# Mutations at a nanobody interface with a Devosia CHRD domain

The nanobody (VHH) covers a patch of strands and loops on a CHRD domain-containing protein from Devosia sp., where histidines and hydrophobic side chains lie among prolines and aspartates. All structures and binding effects described here come from computation, not from measurement.

Target sequence: MTRTLLAATAVLAFSAVPALAETLKFSADLKGASEVPPTNSAGTGKLEATLDTDSKVFTWTVTYEGLSGDAIGAHFHAGAKGAAGDVVVPIPDPLASPINGNAKLTDDQITQLKGGGWYLNIHTAKFPDGEIRGQVMAAAM

Starting nanobody: EVQLVESGGGVVQPGGSLRLSCVASRITFSTVSFAWYRQTPGNQRDWLATINSKGTTNYADSVKGRFTVSRDNAKNTVYLQMNSLRPEDTALYYCRDLYYFYWGQGTLVTVSS

A model of the two together, with the target as the first chain:
């Protein structure tokens, strides 16, 4: 008596699901106490930004008030909270509030940004190394 | 990458004058603000003057009235006119773009009798 067992082999097909384009949101609250070195500025600011993961375009709106004088520079920098770092995305003139702009990011820049490794600051003549600063953090979608 | 080249440094007697130049390349000069700094050995760089893209200027109190920053967009050049020089103005002088935040190599100014 020979029992023949027919084993049905199930082939699992793994379909590559295409990555969907996403819009990631970021924000920062800018204040003098967050600068390196800290400033006694009465100025405040707010960043609202998005990253389109398909196009890699980073788009920002920066509003601020109460600076010691005209903004003379604004930058995204690579740096942890409490550290000074290099410019990664400069913001061109005009720097009057509201500041609107965009830039296409590299993959390395996107990794840094998503990891919370960027800060935004605003420079004035009184505070040429920076008057107000905020860490750029992911926001709720 | 941005290059900033300072020149015009040298030896001058107290009360004398010098004009420093900073030639910028690989940057859209006309839309960028620039600043001048100086450094003495063992110290951080001190801010002196800023000129924005519209030609508006600001000065540190230590140089106000003696130093003048200006720009020539046709030559991609920022200038620092230094008058009534004093021995304490002896330093290495740097320009800096306020867009990418690059430094030049510096130019040495010595004020001595």
């Amino acid at each position: 008596m020979t029992r023949t067992l027919l084993a049905a082999t199930a082939v699992l097909a793994f379909s590559a699901v295409p990555a969907l384009a996403e819009t990631l949101k970021f924000s920062a609250d800018l204040k003098g106490a967050s600068e390196v070195p800290p400033t006694n500025s009465a100025g405040t600011g707010k960043l609202e930004a998005t990253l389109d993961t398909d196009s890699k375009v980073f788009t920002w709106t920066v509003t601020y008030e109460g600076l010691s004088g005209d903004a003379i520079g604004a930058h995204f920098h690579a740096g942890a909270k409490g550290a000074a770092g290099d410019v990664v995305v400069p913001i061109p003139d005009p720097l009057a509030s509201p500041i609107n702009g965009n830039a296409k990011l590299t993959d390395d820049q996107i990794t840094q940004l998503k990891g919370g490794g960027w800060y935004l600051n605003i420079h004035t003549a009184k505070f040429p190394d920076g008057e107000i600063r905020g860490q750029v953090m992911a926001a709720a979608m | 990458e941005v290059q900033l080249v300072e020149s015009g440094g040298g030896v001058v007697q107290p009360g004398g004058s010098l004009r420093l130049s900073c030639v910028a390349s690989r940057i859209t000069f006309s839309t960028v603000s620039f600043a001048w700094y100086r450094q003495t050995p063992g110290n951080q760089r001190d801010w002196l003057a800023t000129i924005n893209s519209k030609g508006t200027t600001n000065y540190a109190d230590s140089v106000k009235g003696r130093f003048t920053v200006s720009r020539d967009n046709a030559k991609n050049t920022v200038y620092l006119q230094m008058n009534s020089l004093r021995p304490e103005d002896t330093a290495l002088y740097y320009c800096r773009d306020l867009y990418y935040f690059y430094w030049g190599q510096g130019t040495l100014v010595t004020v001595s009798s």

Numbering is sequential along each chain and follows no antibody scheme. Initially, the binder's CDR3 lies against target Ile72, His75, Val87, Pro90 and His123, while CDR2 and the framework reach the target loop carrying Ala125 and Pro128. Each step mutates the binder and is compared with the reference, the best design up to that point.

## The CDR3 contact surface and CDR2

Step 1 changes phenylalanine 101 to serine in CDR3 and is predicted to impair binding. The phenyl ring rests against target His75, Val87 and His123, whereas the serine variant cannot be placed reliably on the target. A small polar side chain probably leaves this site unfilled. The starting design remains the reference.

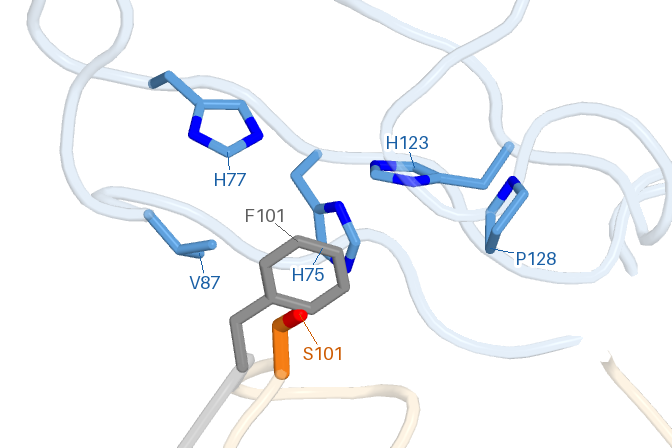
Phenylalanine 101 to serine near target His75, Val87 and His123, with the old side chain gray, the new one orange and target residues blue. Each close-up shows one of several predicted models, with close polar atoms joined by dashes; the discussion ignores those that don't recur across predictions.

In step 2, asparagine 58 to glutamate in CDR2 is predicted to improve binding. Both side chains lie against target Ala125, so the contacts do not explain the gain. Glu58 is carried forward.

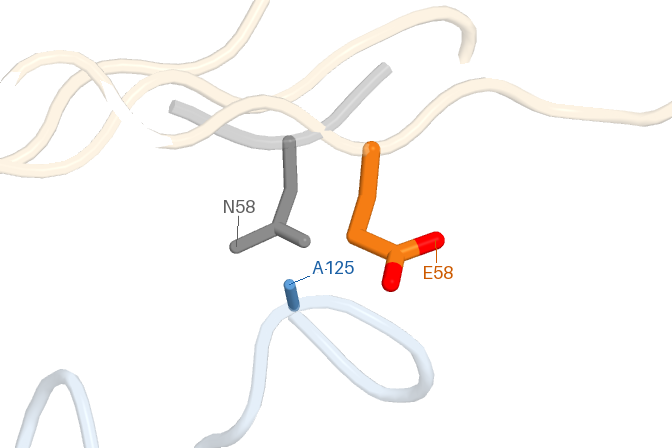
Asparagine 58 to glutamate beside target Ala125.

Tyrosine 99 to serine, in CDR3, is predicted to impair binding severely in step 3. Tyr99 makes a backbone hydrogen bond to target His75 and lays its ring against Pro90 and Pro92. With serine, no dependable complex emerges, perhaps because the side chain is too short to reach that loop. Tyr99 stays.

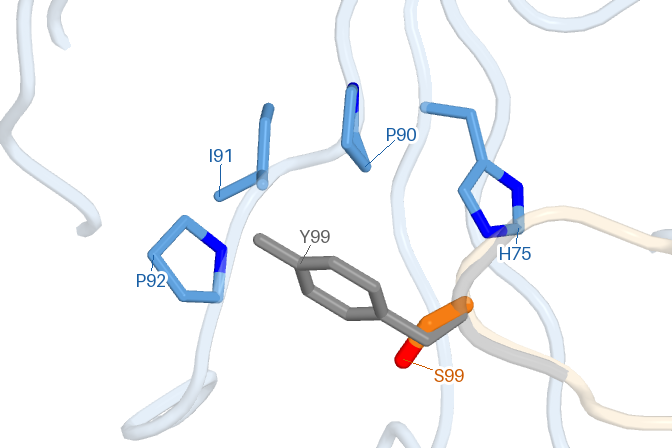
Tyrosine 99 to serine near target His75, Pro90 and Pro92.

Step 4, leucine 98 to isoleucine in CDR3, is predicted to improve binding greatly. Isoleucine keeps leucine's contact with target Ile72 and its backbone hydrogen bond to His75, and also reaches His123. Branching closer to the backbone may fit the same hydrophobic volume more snugly.

Elsewhere, binder Ala35 meets target Pro128 and binder Glu58 meets target Lys126. Binder Arg96 loses its salt bridge to target Asp129, and binder Tyr100 leaves target Pro90. This design becomes the reference.

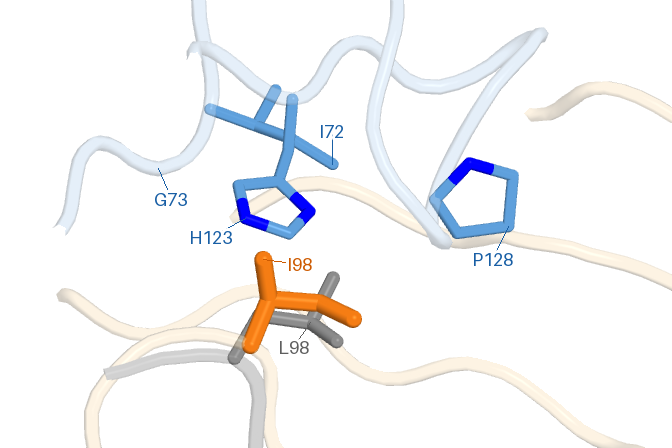
Leucine 98 to isoleucine among target Ile72, Gly73, His123 and Pro128.

## CDR1 and the aromatic positions of CDR3

A large predicted impairment of binding follows serine 33 to phenylalanine in step 5. This CDR1 serine already touches target Ile72, and the phenylalanine variant has no trustworthy placement. Although a ring could suit a hydrophobic partner, there may be too little room for one here. Ser33 is retained.

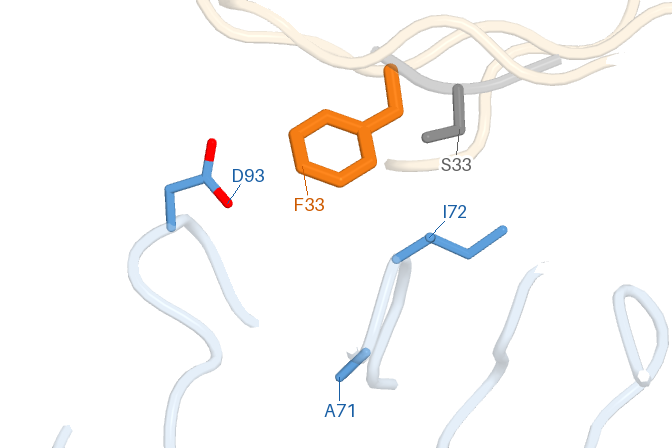
Serine 33 to phenylalanine near target Ala71, Ile72 and Asp93.

Step 6 enlarges phenylalanine 101 to tryptophan, which is predicted to impair binding sharply. Tryptophan preserves the reference's contacts with target His75, His77, Val87 and His123 and extends to Asp129. The contacts alone do not account for the loss, though the larger ring may crowd the site. Phe101 stays.

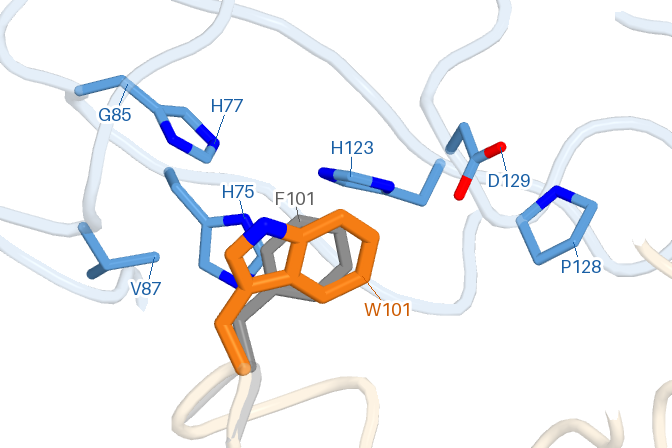
Phenylalanine 101 to tryptophan among target His75, His77, Val87, His123 and Asp129.

With tyrosine 100 to phenylalanine in step 7, predicted binding is essentially unchanged. Either ring only grazes target Val87, so the tyrosine hydroxyl appears to contribute little. The reference keeps Tyr100.

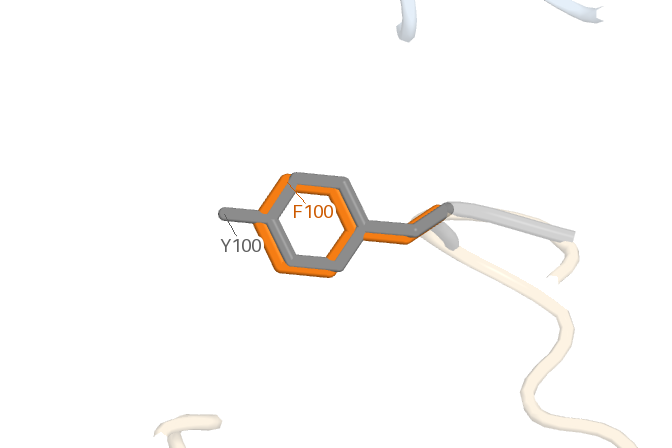
Tyrosine 100 to phenylalanine, with no target residue near enough to be drawn.

Step 8 combines glutamate 58 to tryptophan with phenylalanine 101 to tyrosine, and the pair is predicted to impair binding greatly. Trp58 keeps target Ala125, gives up Lys126, and gains contact with Ile72 and Asp70, including a hydrogen bond to the latter. Tyr101 retains the phenylalanine contacts and adds a hydrogen bond to target His123.

The surrounding interface also shifts. Binder Ser33 trades target Ile72 for a hydrogen bond to Asp93, while binder Trp47 and Thr50 gain target Ala125 and Ile72, respectively. Binder Ala35 leaves target Pro128, and binder Tyr37 loses its hydrogen bond to target Asp129. The added bulk may disturb the fit, but neither mutation can be blamed individually. Both are dropped.

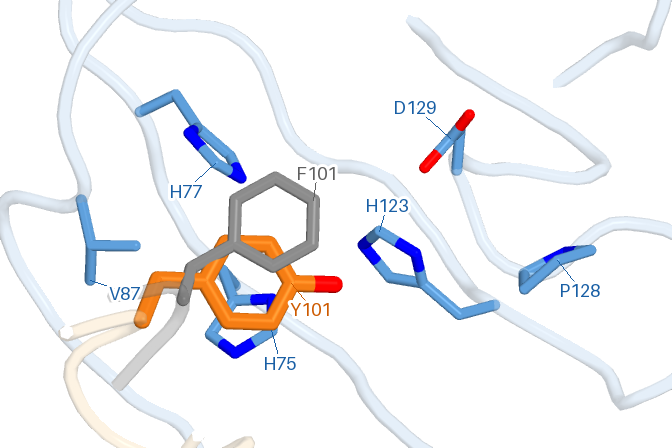
Phenylalanine 101 to tyrosine near target His75, His77, Val87 and His123.

## CDR3 along the His75 strand

In step 9, tyrosine 99 to asparagine is predicted to impair binding. The backbone hydrogen bond to target His75 survives, but the side chain no longer touches Pro90 or Pro92. Binder Lys54 gains a salt bridge to target Asp70 and binder Tyr100 returns to target Pro90, apparently without making up the difference. Like serine, asparagine may be too short. Tyr99 remains.

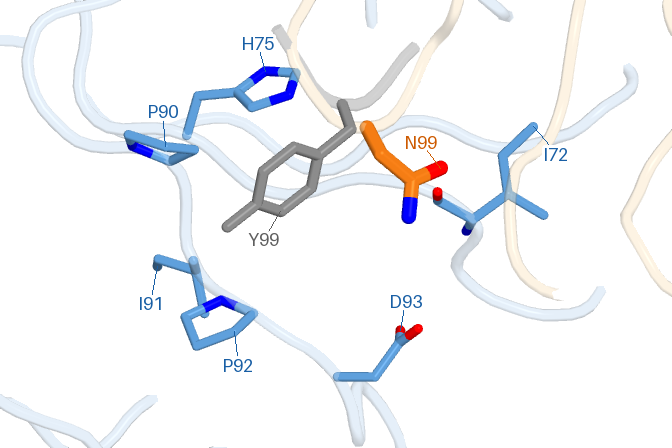
Tyrosine 99 to asparagine near target His75, Pro90, Pro92 and Asp93.

Isoleucine 98 to valine, in step 10, is predicted to impair binding substantially. Valine still touches target Ile72 and His123 and keeps the backbone hydrogen bond to His75, so the contacts offer no explanation. Being one carbon smaller, it may fill the space less completely. Ile98 is kept.

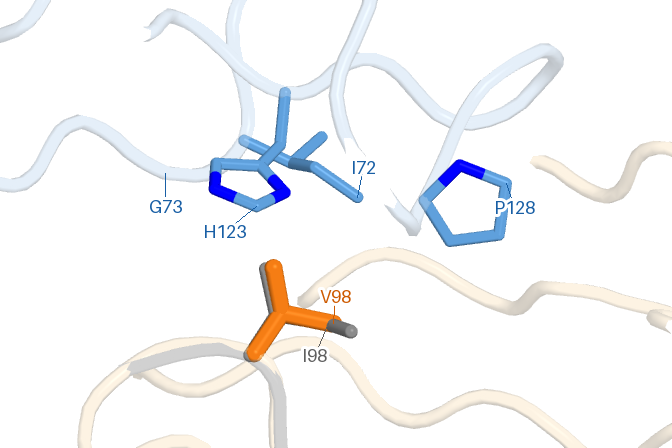
Isoleucine 98 to valine beside target Ile72 and His123.

Step 11 takes isoleucine 98 to serine and is predicted to impair binding severely. Serine stays against target Ile72, hydrogen-bonds to its backbone and retains the backbone link to His75, but loses His123.

Binder Lys54 and Arg96 form salt bridges to target Asp70 and Asp129, respectively, and Arg96 also hydrogen-bonds to the backbone of target Pro128, which binder Ala35 no longer touches. These polar gains seem a poor substitute for hydrophobic filling. The reference stands.

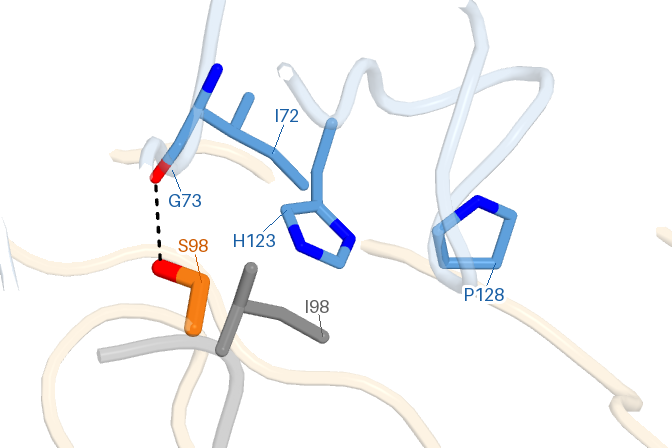
Isoleucine 98 to serine near target Ile72, Gly73 and His123.

Step 12 pairs asparagine 52 to serine in CDR2 with tyrosine 99 to lysine, and together they are predicted to improve binding. Residue 52 has only marginal contact with target Ile72 before and after. Lys99 keeps the backbone hydrogen bond to target His75 and exchanges the contacts with Pro90 and Pro92 for a salt bridge to Asp93. Binder Tyr100 now covers target Pro90.

A long, positively charged side chain plausibly suits this acidic loop position, although the step does not separate the effects of the two mutations. Both enter the reference.

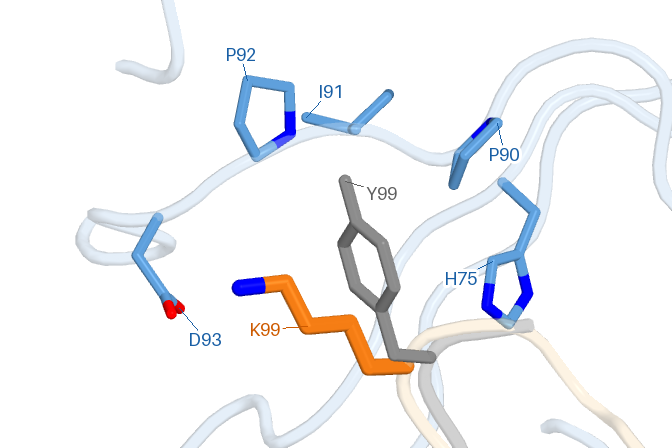
Tyrosine 99 to lysine near target His75, Pro90, Pro92 and Asp93.

## CDR2 beside Ala125 and Ile72

Threonine 50 to valine makes little difference to predicted binding in step 13. Threonine touches target Ala125 and hydrogen-bonds to its backbone. Valine loses that bond, keeps the contact and reaches target Pro128, which binder Ala35 gives up. The similar branched shape may matter more than the hydroxyl. Thr50 stays.

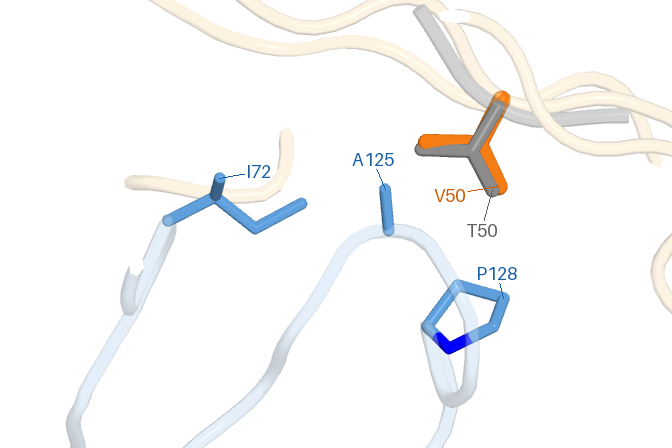
Threonine 50 to valine near target Ile72, Ala125 and Pro128.

In step 14, threonine 50 to asparagine is predicted to impair binding greatly. No reliable complex is obtained, so the fate of the contacts with target Ala125 is unknown. An amide may fit poorly where compact threonine and valine are both accommodated. The mutation is discarded.

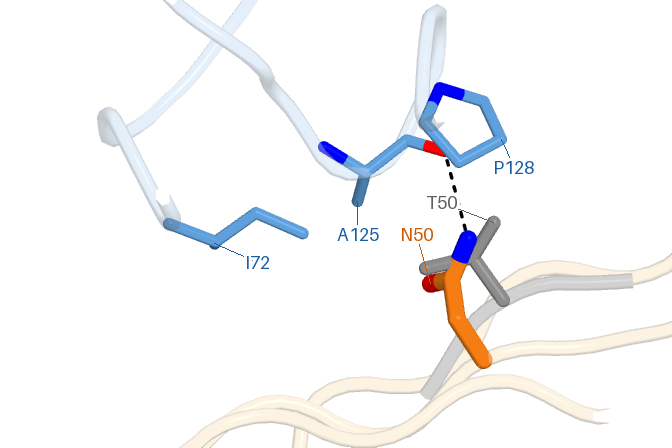
Threonine 50 to asparagine near target Ile72, Ala125 and Pro128.

Step 15, serine 52 to threonine, leaves predicted binding about level. The extra methyl group turns a glancing approach to target Ile72 into a fuller contact, which seems to add little. Ser52 is retained.

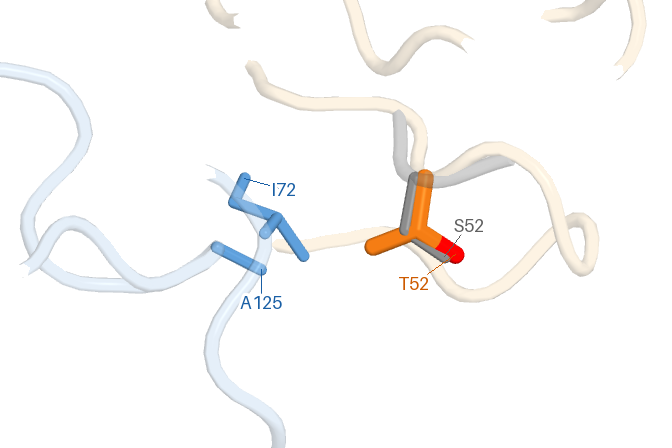
Serine 52 to threonine near target Ile72 and Ala125.

## Contacts near Asp129 and the Pro90 loop

Arginine 96 to tyrosine, at the base of CDR3, is predicted to impair binding sharply in step 16. Arg96 only brushes target Asp129 in the reference, yet the tyrosine variant cannot be positioned with confidence. That faint contact does not explain the loss; arginine may supply a useful charge near the aspartate or support the binder's own loop. Arg96 stays.

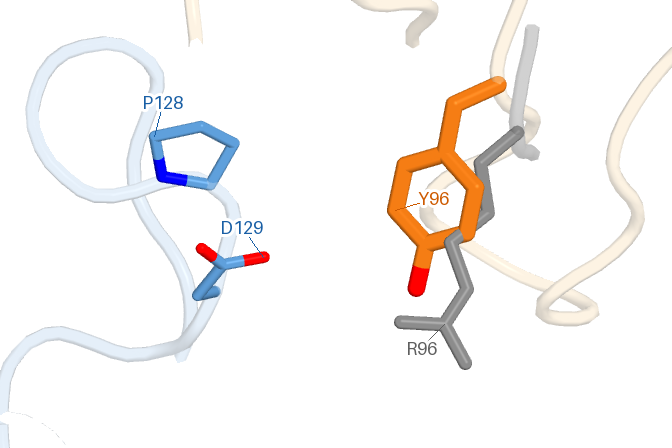
Arginine 96 to tyrosine near target Pro128 and Asp129.

For tyrosine 100 to isoleucine in step 17, no appreciable change in binding is predicted. Both side chains rest on target Pro90, suggesting that an aromatic ring is unnecessary here. The reference is unchanged.

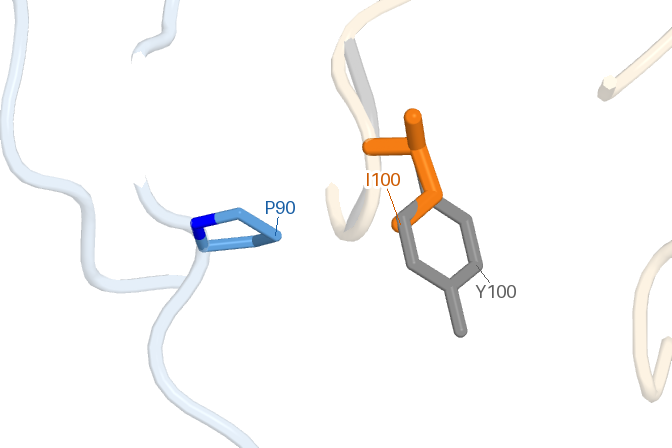
Tyrosine 100 to isoleucine beside target Pro90.

Step 18 makes two mutations, serine 33 to tyrosine and lysine 99 to tyrosine, which together are predicted to impair binding greatly. Tyr33 touches target Ile72, as serine does. Tyr99 keeps the backbone hydrogen bond to target His75 but replaces the Asp93 salt bridge with contacts to Pro90, Ile91 and Pro92.

Binder Arg96 regains its salt bridge to target Asp129, while binder Ala35 leaves target Pro128 and binder Thr50 loses both its contact and its hydrogen bond with target Ala125. Crowding at position 33 would agree with step 5, but the lost lysine may also contribute. Neither mutation is kept.

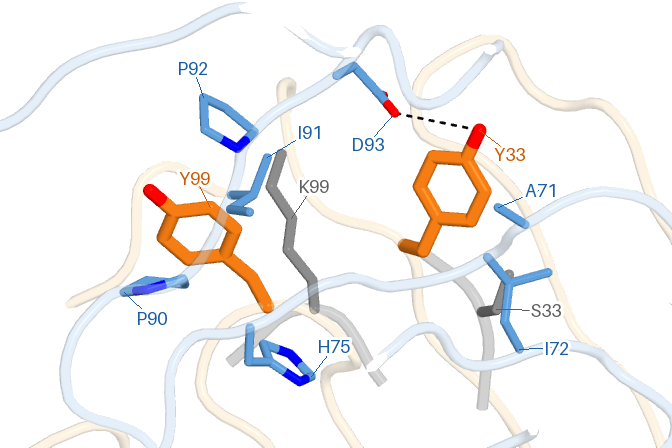
Serine 33 to tyrosine and lysine 99 to tyrosine near target Ile72, His75, Pro90, Pro92 and Asp93.

## The resulting interface

The best design is the one from step 12, carrying asparagine 52 to serine, asparagine 58 to glutamate, leucine 98 to isoleucine and tyrosine 99 to lysine. Its interface is modelled with confidence, and it is predicted to bind far better than the starting nanobody.

Final nanobody: EVQLVESGGGVVQPGGSLRLSCVASRITFSTVSFAWYRQTPGNQRDWLATISSKGTTEYADSVKGRFTVSRDNAKNTVYLQMNSLRPEDTALYYCRDIKYFYWGQGTLVTVSS

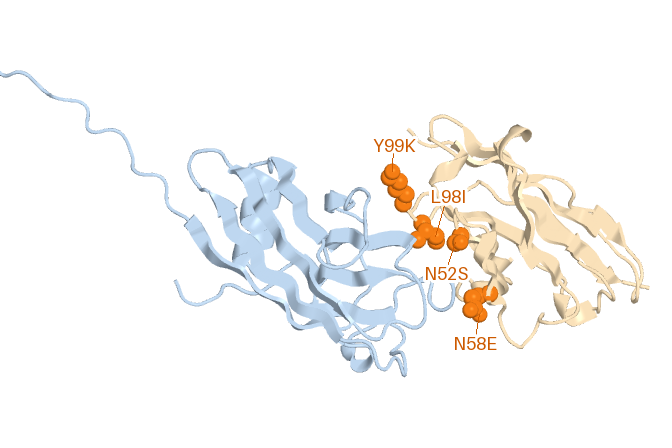
The whole final complex, with the target pale blue, the binder pale orange and the side chains that differ from the start as orange spheres.

The predictions favor a closely fitted hydrophobic center, with the backbone of binder residues 98 and 99 hydrogen-bonded to target His75. Against target Ile72 and His123, binder position 98 prefers isoleucine to leucine, valine or serine. Against target His75, His77, Val87 and His123, position 101 prefers phenylalanine to serine or tryptophan. Position 99 favors a side chain long enough to engage the target's Pro90 to Asp93 loop, with the best result from lysine alongside binder Ser52.

Around this center, the predictions favor glutamate at binder position 58 beside target Ala125 and Lys126, threonine or valine at 50, a small residue at 33, and keeping Arg96. Binder Ala35 and Trp47 on target Pro128, Tyr37 on target Asp129, and the salt bridge from Lys54 to target Asp70 complete the modelled interface, though these residues are not varied. Positions 52 and 100 tolerate the alternatives tried.

The changes to avoid are aromatic rings at binder positions 33 and 96, asparagine at 50, and small polar residues at 98, 99 or 101. Extra hydrogen bonds or salt bridges are not expected to rescue a poorly fitting center.